Engineer: The target is a globin from Alphaproteobacteria: MDGALIEETFELAAELCEDLTPLVYARLFARHPDMEALFCMDPDQQVRGEMLSQVIRAMLDFVGNRQYGANLILSESMNHEGYGVSPAVFGTFFGVVAETLRDVLGQAWTPGIAGAWRELLEALEACVVDPTRS
The starting nanobody, numbered sequentially like the target, is: QVQLQESGGGLVQAGGSLRLSCAASGIFKNVIFAAWYRQTPGKQRERIAIIFIFAGKKYVDSVKGRFTISRDDAKNTMYLQMNSLIPEDTAVYYCNLLNISGFKFRRFWGRGTQVTVSS

Predicted complex (target, then binder):
Amino acid sequence: MDGALIEETFELAAELCEDLTPLVYARLFARHPDMEALFCMDPDQQVRGEMLSQVIRAMLDFVGNRQYGANLILSESMNHEGYGVSPAVFGTFFGVVAETLRDVLGQAWTPGIAGAWRELLEALEACVVDPTRS
Amino acid sequence: QVQLQESGGGLVQAGGSLRLSCAASGIFKNVIFAAWYRQTPGKQRERIAIIFIFAGKKYVDSVKGRFTISRDDAKNTMYLQMNSLIPEDTAVYYCNLLNISGFKFRRFWGRGTQVTVSS
């Protein structure tokens, strides 16, 4: 996958939107209403914020170093399972982030960017479902 | 809060070289990219070089082959090596850093350093 296009997506998004958080969570909760209940014990939204930081960090580290990023994704999936977030639900975060960025970028979401994100999402999904797959 | 400080600017003759430094105070963690911009009076800032944390470097055509961006994460410092300078490179040079925490983007700018290239 073309990691430069993944990182450029975030550069473009930052010019267009200061805070993706409400957009990502609105889309996540529409897709997984059960996850909203998990955050009812999060009065300062600290778990919500920390979870998002780890998702973004895992994506960027995976782009830079496939082996390190895969280990980070596995570790974060197991940590979130301890909070009641299944690996399958954790894996949907990546797709939700990509869909949110597509909507934010609009016309800037070029076919090249779309292809890079499709390849990234496929690789990330394989790591979450089958952690022995590189 | 990240504060950025550029250094290394000054007056140089055409054909000469300068190395700009951008020191970051505070947290360098969660940086998506660091970049150099330049601005001449009456014009908008132009991004001339960008270094992503993992995926590499990009340059605008006007500086490609002459300028090199680099970073030293242990020192929280970014550099711009400028070679074969021409008078058209005269500008105020700014470092820029994009950070993300959660999904909130934070963009930080340095105060700028003047580069003047005499013919």

Analyst: All structures and outcomes here are a model's predictions, plausible but untested by experiment.

Engineer: What does F103G in the binder's CDR3 do?

Analyst: It is predicted to improve binding and becomes the parent sequence. Phenylalanine lies against target L20, T21, L52 and I56. Glycine gives up that packing, keeps the backbone hydrogen bond to L20, and adds bonds to target G49 and S53, while binder I100 gains one to target R57. Removing the ring probably lets the loop's backbone settle closer.

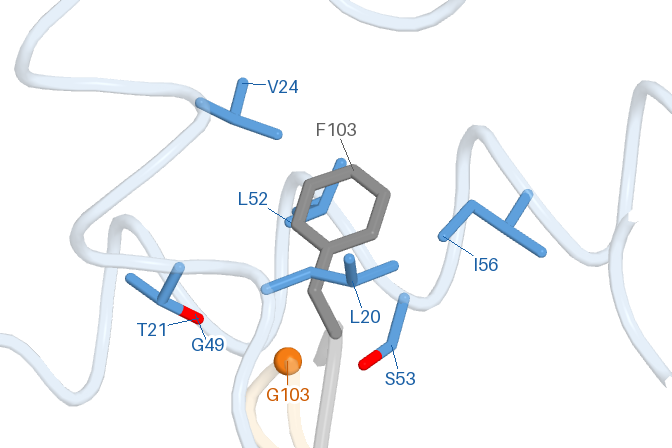
F103G near target L20, G49 and S53, with the old side chain gray, the new one orange and target residues blue. The close-ups each come from a single predicted structure, whose polar contacts are dashed; the description keeps to bonds found in a majority of the models.

Engineer: And G56S in CDR2?

Analyst: Predicted binding is about the same, so the parent stays. Glycine grazes target E7, whereas serine rests against target G64, with no apparent benefit.

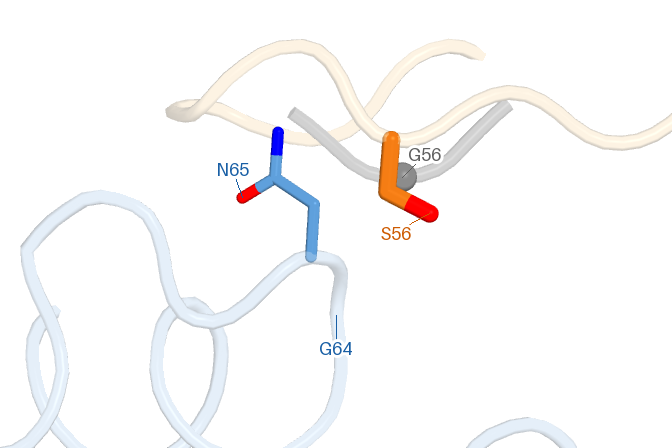
G56S near target G64 and N65, with the old binder overlaid on the new pose.

Engineer: What about F52Y, also in CDR2?

Analyst: The model sees no real difference, and F52 stays. Either ring leans on target E7, and the added hydroxyl finds no hydrogen-bond partner on the target.

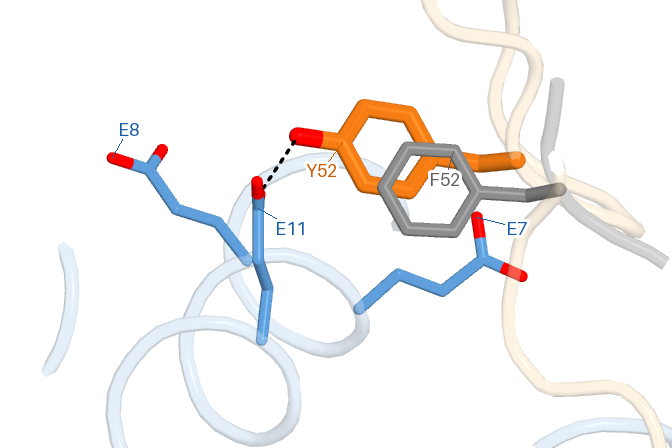
F52Y beside target E7, E8 and E11.

Engineer: How does F52M+L98M+G103L fare?

Analyst: This variant is less likely to bind, by the model, and is dropped. M52 adds contact with target E11, and M98 in CDR3 meets target A14 as leucine does. L103 fills space beside target L20, L52 and I56 but loses the bonds to G49 and S53, and binder I100 and G102 lose backbone bonds too. That exchange may be the cost, though no mutation is isolated.

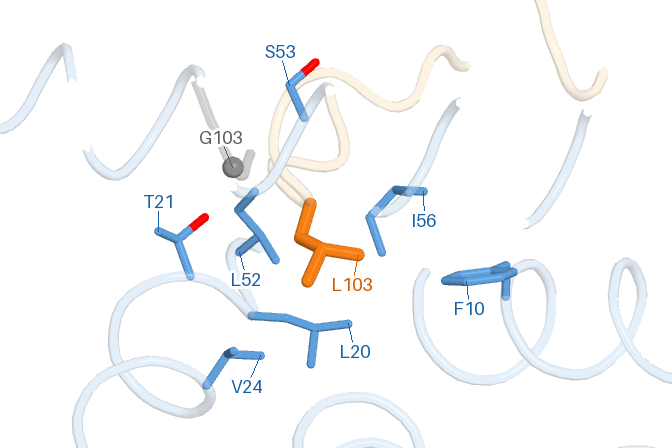
G103L among target L20, L52, S53 and I56.

Engineer: And F52Y+F54Y+G103Y?

Analyst: Together they are predicted to impair binding, so the parent stands. Y54 in CDR2 adds hydrogen bonds to target E7 and D61. Y103 lies against target Q46 and G49 and bonds to T21, replacing glycine's links to L20, G49 and S53. F52Y alone is neutral, so suspicion falls on the other two, especially the disturbed CDR3.

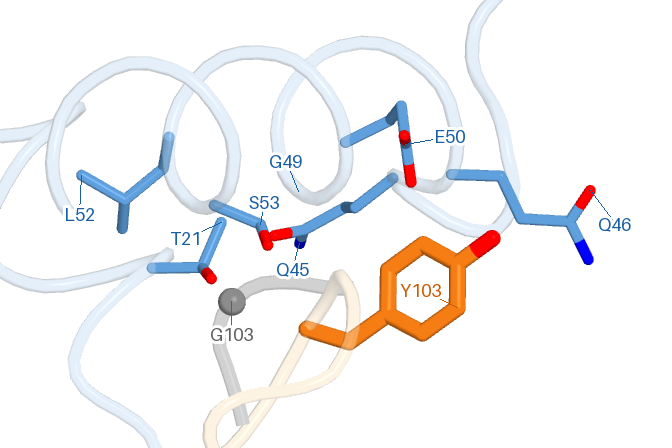
G103Y near target T21, Q46 and G49.

Engineer: What happens with S101N in CDR3?

Analyst: Predicted binding hardly moves, and serine stays. Both polar side chains only brush target E50 and S53, although binder F105 loses contact with target F10.

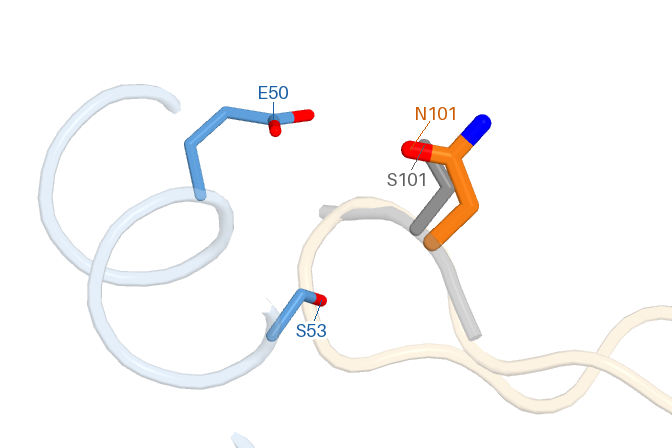
S101N beside target E50 and S53.

Engineer: What about N30D+G56R+I100L?

Analyst: By the model, this variant is more likely to bind, and it becomes the parent. In CDR1, D30 turns a glancing contact with target R57 into a salt bridge. R56 reaches target A4 and pairs with E7. L100 keeps isoleucine's packing against target S53 and I56 and its backbone bond to R57. The complementary charges are the likeliest explanation, but their shares are unknown.

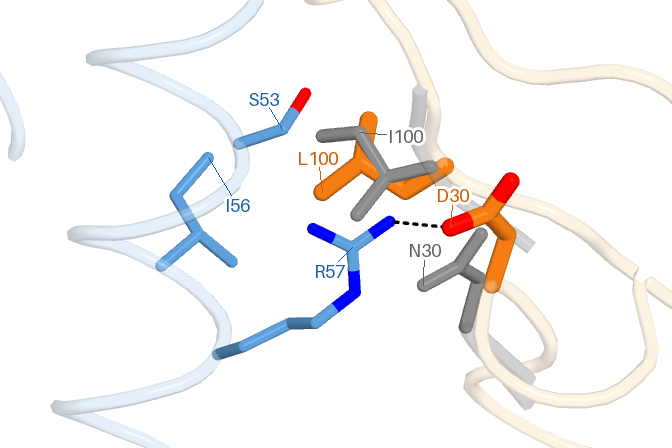
I100L and N30D near target S53, I56 and R57.

Engineer: And I32T+F33I+S101T?

Analyst: The combination is predicted to impair binding and is set aside. In CDR1, the smaller side chains let go of target L60 and E11, respectively. T101 lacks the hydrogen bond that serine makes to target E50 in this parent, and binder G103 loses its bond to target G49. Any of these losses could contribute.

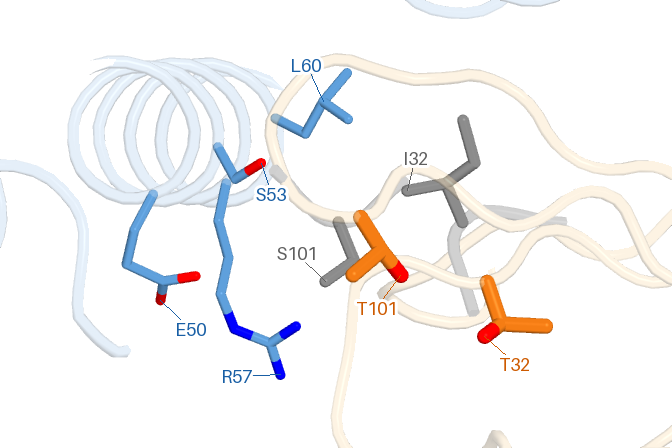
S101T and I32T with target E50, S53, R57 and L60.

Engineer: What does F52S do?

Analyst: It improves predicted binding and is carried forward. The ring rests against target E7 and E11, whereas serine hydrogen-bonds to E7. Binder F33 now reaches E7 too, and binder D30 adds a backbone bond to target R57. A small hydrogen-bond donor seems to suit this acidic patch better than an aromatic ring.

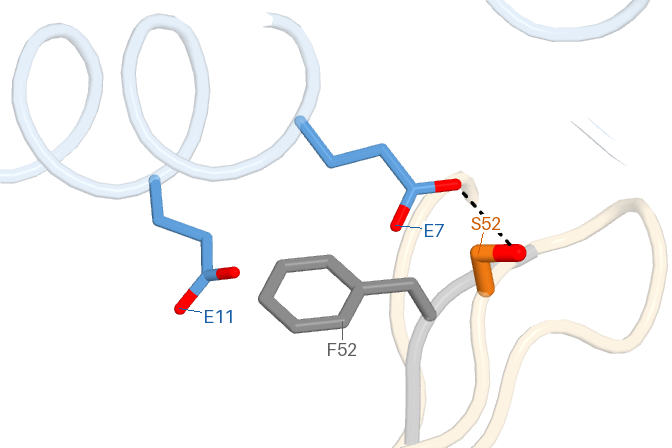
F52S beside target E7 and E11.

Engineer: How about I32R+G102S+G103R?

Analyst: The model makes this variant far less likely to bind, and the parent stays. R32 pairs with target D61 but sits near the like charge of target R57. S102 loses glycine's bond to target T21. R103 gains a salt bridge to target D19 while surrendering the backbone bonds to L20, G49 and S53. The new charge pairs apparently cannot compensate.

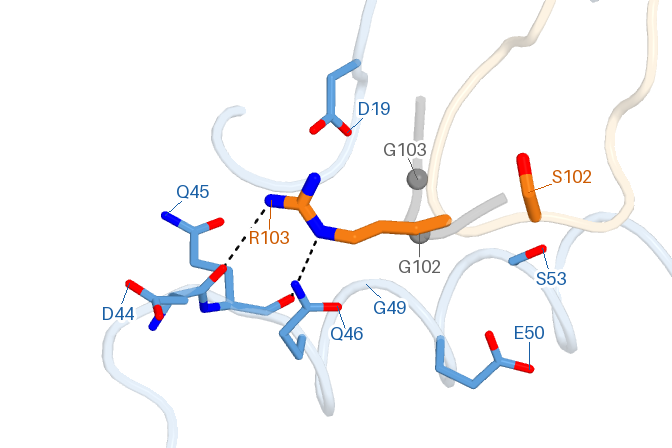
G103R and G102S near target D19, D44, G49 and S53.

Engineer: And L98A+G103L+F105Y, all in CDR3?

Analyst: Predicted binding is greatly impaired, so these are discarded. The model cannot place this binder reliably, leaving no trustworthy new contacts to explain the result. In the parent, L98 covers target A14, G103 bonds through its backbone, and F105 nestles against target A13, A14 and L20. Altering them together may undermine the loop's fit.

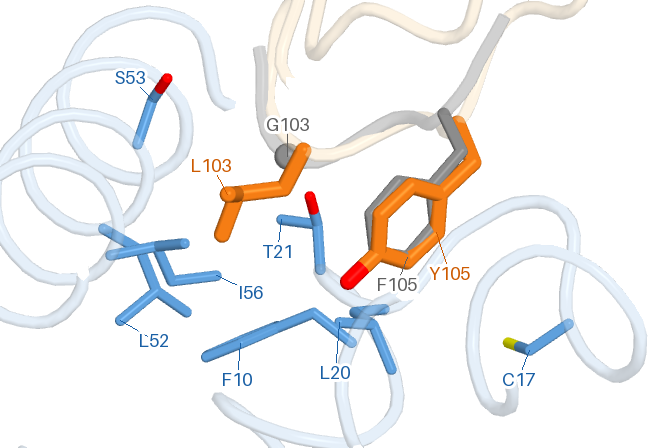
G103L and F105Y with target F10, L20, L52 and I56.

Engineer: What about S52T+L98R+G102S?

Analyst: This one is less likely to bind, by the model, and is not kept. T52 retains the hydrogen bond to target E7, and S102 those to target T21 and S53. R98 stays against target A14, bonds to its backbone and pairs with target E15. Binder D30 loses its backbone bond to target R57, but the contacts do not clearly explain the decline.

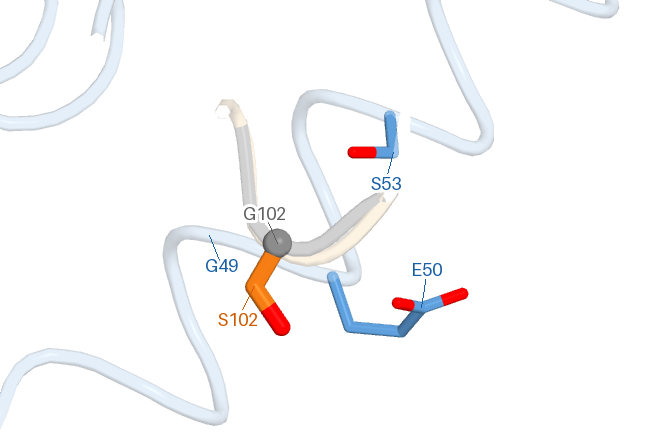
G102S near target G49, E50 and S53.

Engineer: And I53Y+K104Y+F105S?

Analyst: These are predicted to impair binding severely, and the parent remains. Y53 in CDR2 turns a light touch on target R57 into hydrogen bonds with R57 and D61. However, Y104 loses lysine's contact with target D19, and S105 loses both the hydrophobic packing and the backbone bond to target E18. Detaching this stretch of CDR3 probably outweighs the gain.

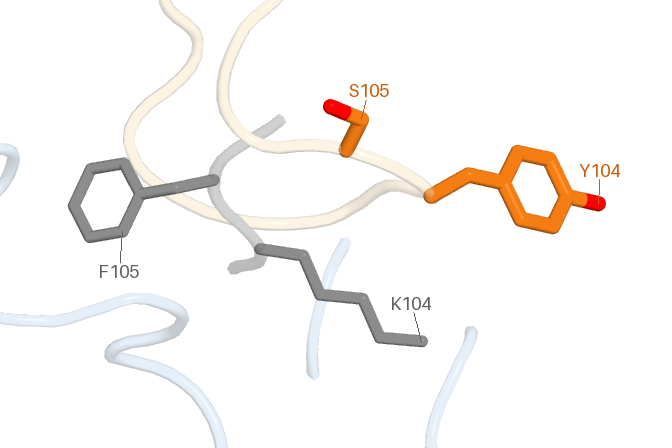
F105S and K104Y, with the old binder overlaid on the new pose and no target residue close enough to draw.

Engineer: How does F28W+F54A+R107K do?

Analyst: It is more likely to bind, by the model, and becomes the parent. Position 28 in CDR1 has no stable target contact either way, and K107 in CDR3 preserves arginine's salt bridge to target E15. A54 only skims the target, where phenylalanine presses on L60, D61 and N65, and binder D30 loses its backbone bond to target R57. These contacts leave the gain unexplained.

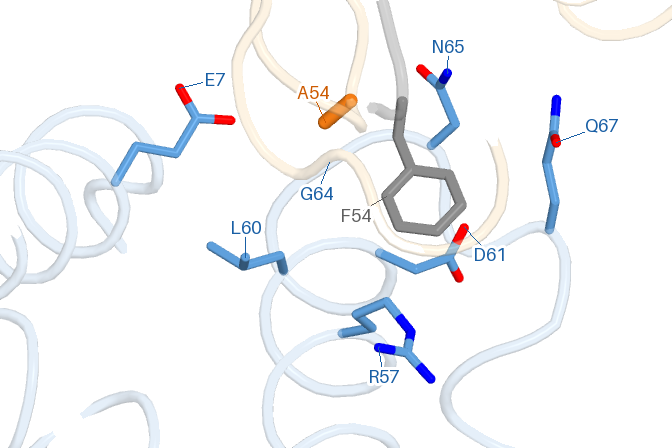
F54A near target E7, L60, D61, G64 and N65.

Engineer: What about A54F+S101E+G103F?

Analyst: Predicted binding is much worse, so the parent is retained. F54 regains target L60 and D61, while E101 only brushes target S53. F103 reaches target L52, I56 and V97 but loses the bonds to G49 and S53. CDR1 also loses its salt bridge to target R57 and contact with L60. The decline fits the earlier preference for glycine at 103, though the other mutations may contribute.

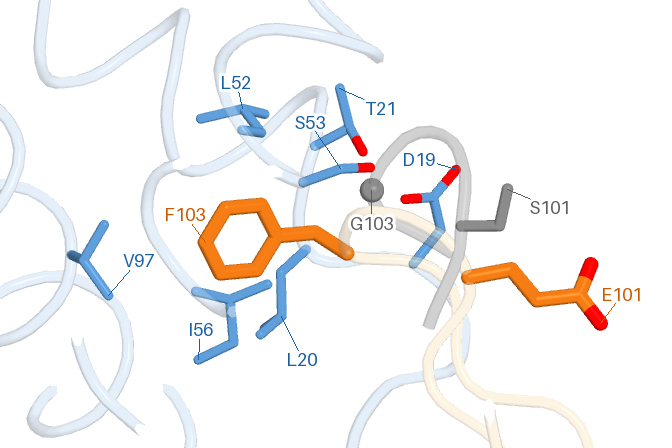
G103F and S101E near target L20, L52, S53, I56 and V97.

Engineer: And R56N in CDR2?

Analyst: Binding is predicted to be essentially unchanged, and arginine stays. Asparagine gives up target G3 and A4 and replaces the salt bridge to E7 with a hydrogen bond. A neutral donor appears sufficient here.

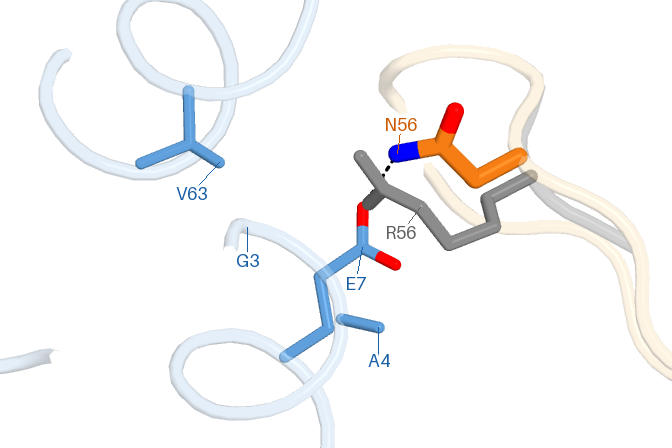
R56N beside target G3, A4 and E7.

Engineer: Which design comes out best overall?

Analyst: The one carrying F28W+N30D+F52S+F54A+G56R+I100L+F103G+R107K is far more likely to bind than the start, by the model, with a confidently predicted interface. Its sequence is: QVQLQESGGGLVQAGGSLRLSCAASGIWKDVIFAAWYRQTPGKQRERIAIISIAARKKYVDSVKGRFTISRDDAKNTMYLQMNSLIPEDTAVYYCNLLNLSGGKFRKFWGRGTQVTVSS

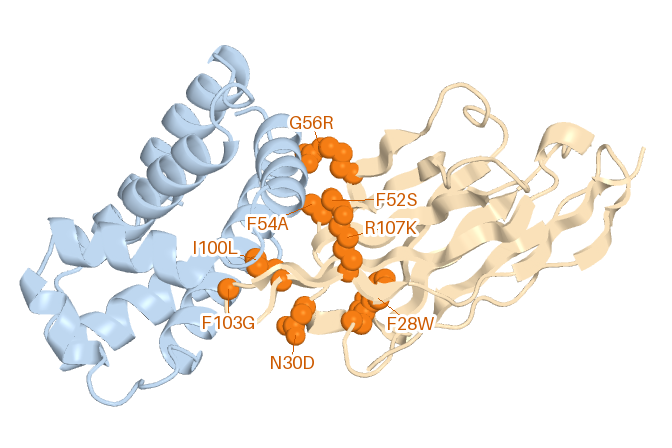
The final complex, with the target pale blue, the binder pale orange and side chains that differ from the start as orange spheres.

Engineer: What does this target want from a binder?

Analyst: The predictions favor a close-fitting CDR3, with glycines at 102 and 103 making backbone bonds to target L20, T21, G49 and S53. Hydrophobic side chains complete the fit: binder L98 and F105 around target A14, L100 against target I56, I32 and I53 against target L60, and F33 against target F10.

Charge is best matched locally. Target E7 suits a small donor at binder 52 and arginine or asparagine at 56. Target E11 pairs with binder K58 and framework R47, target E15 with a basic residue at binder 107, and target R57 with binder D30.

The predictions argue most consistently against bulk at binder 103. With less certainty, since these mutations come in groups, they also disfavor shrinking I32, F33 or F105, or gaining salt bridges at the expense of CDR3's backbone hydrogen bonds.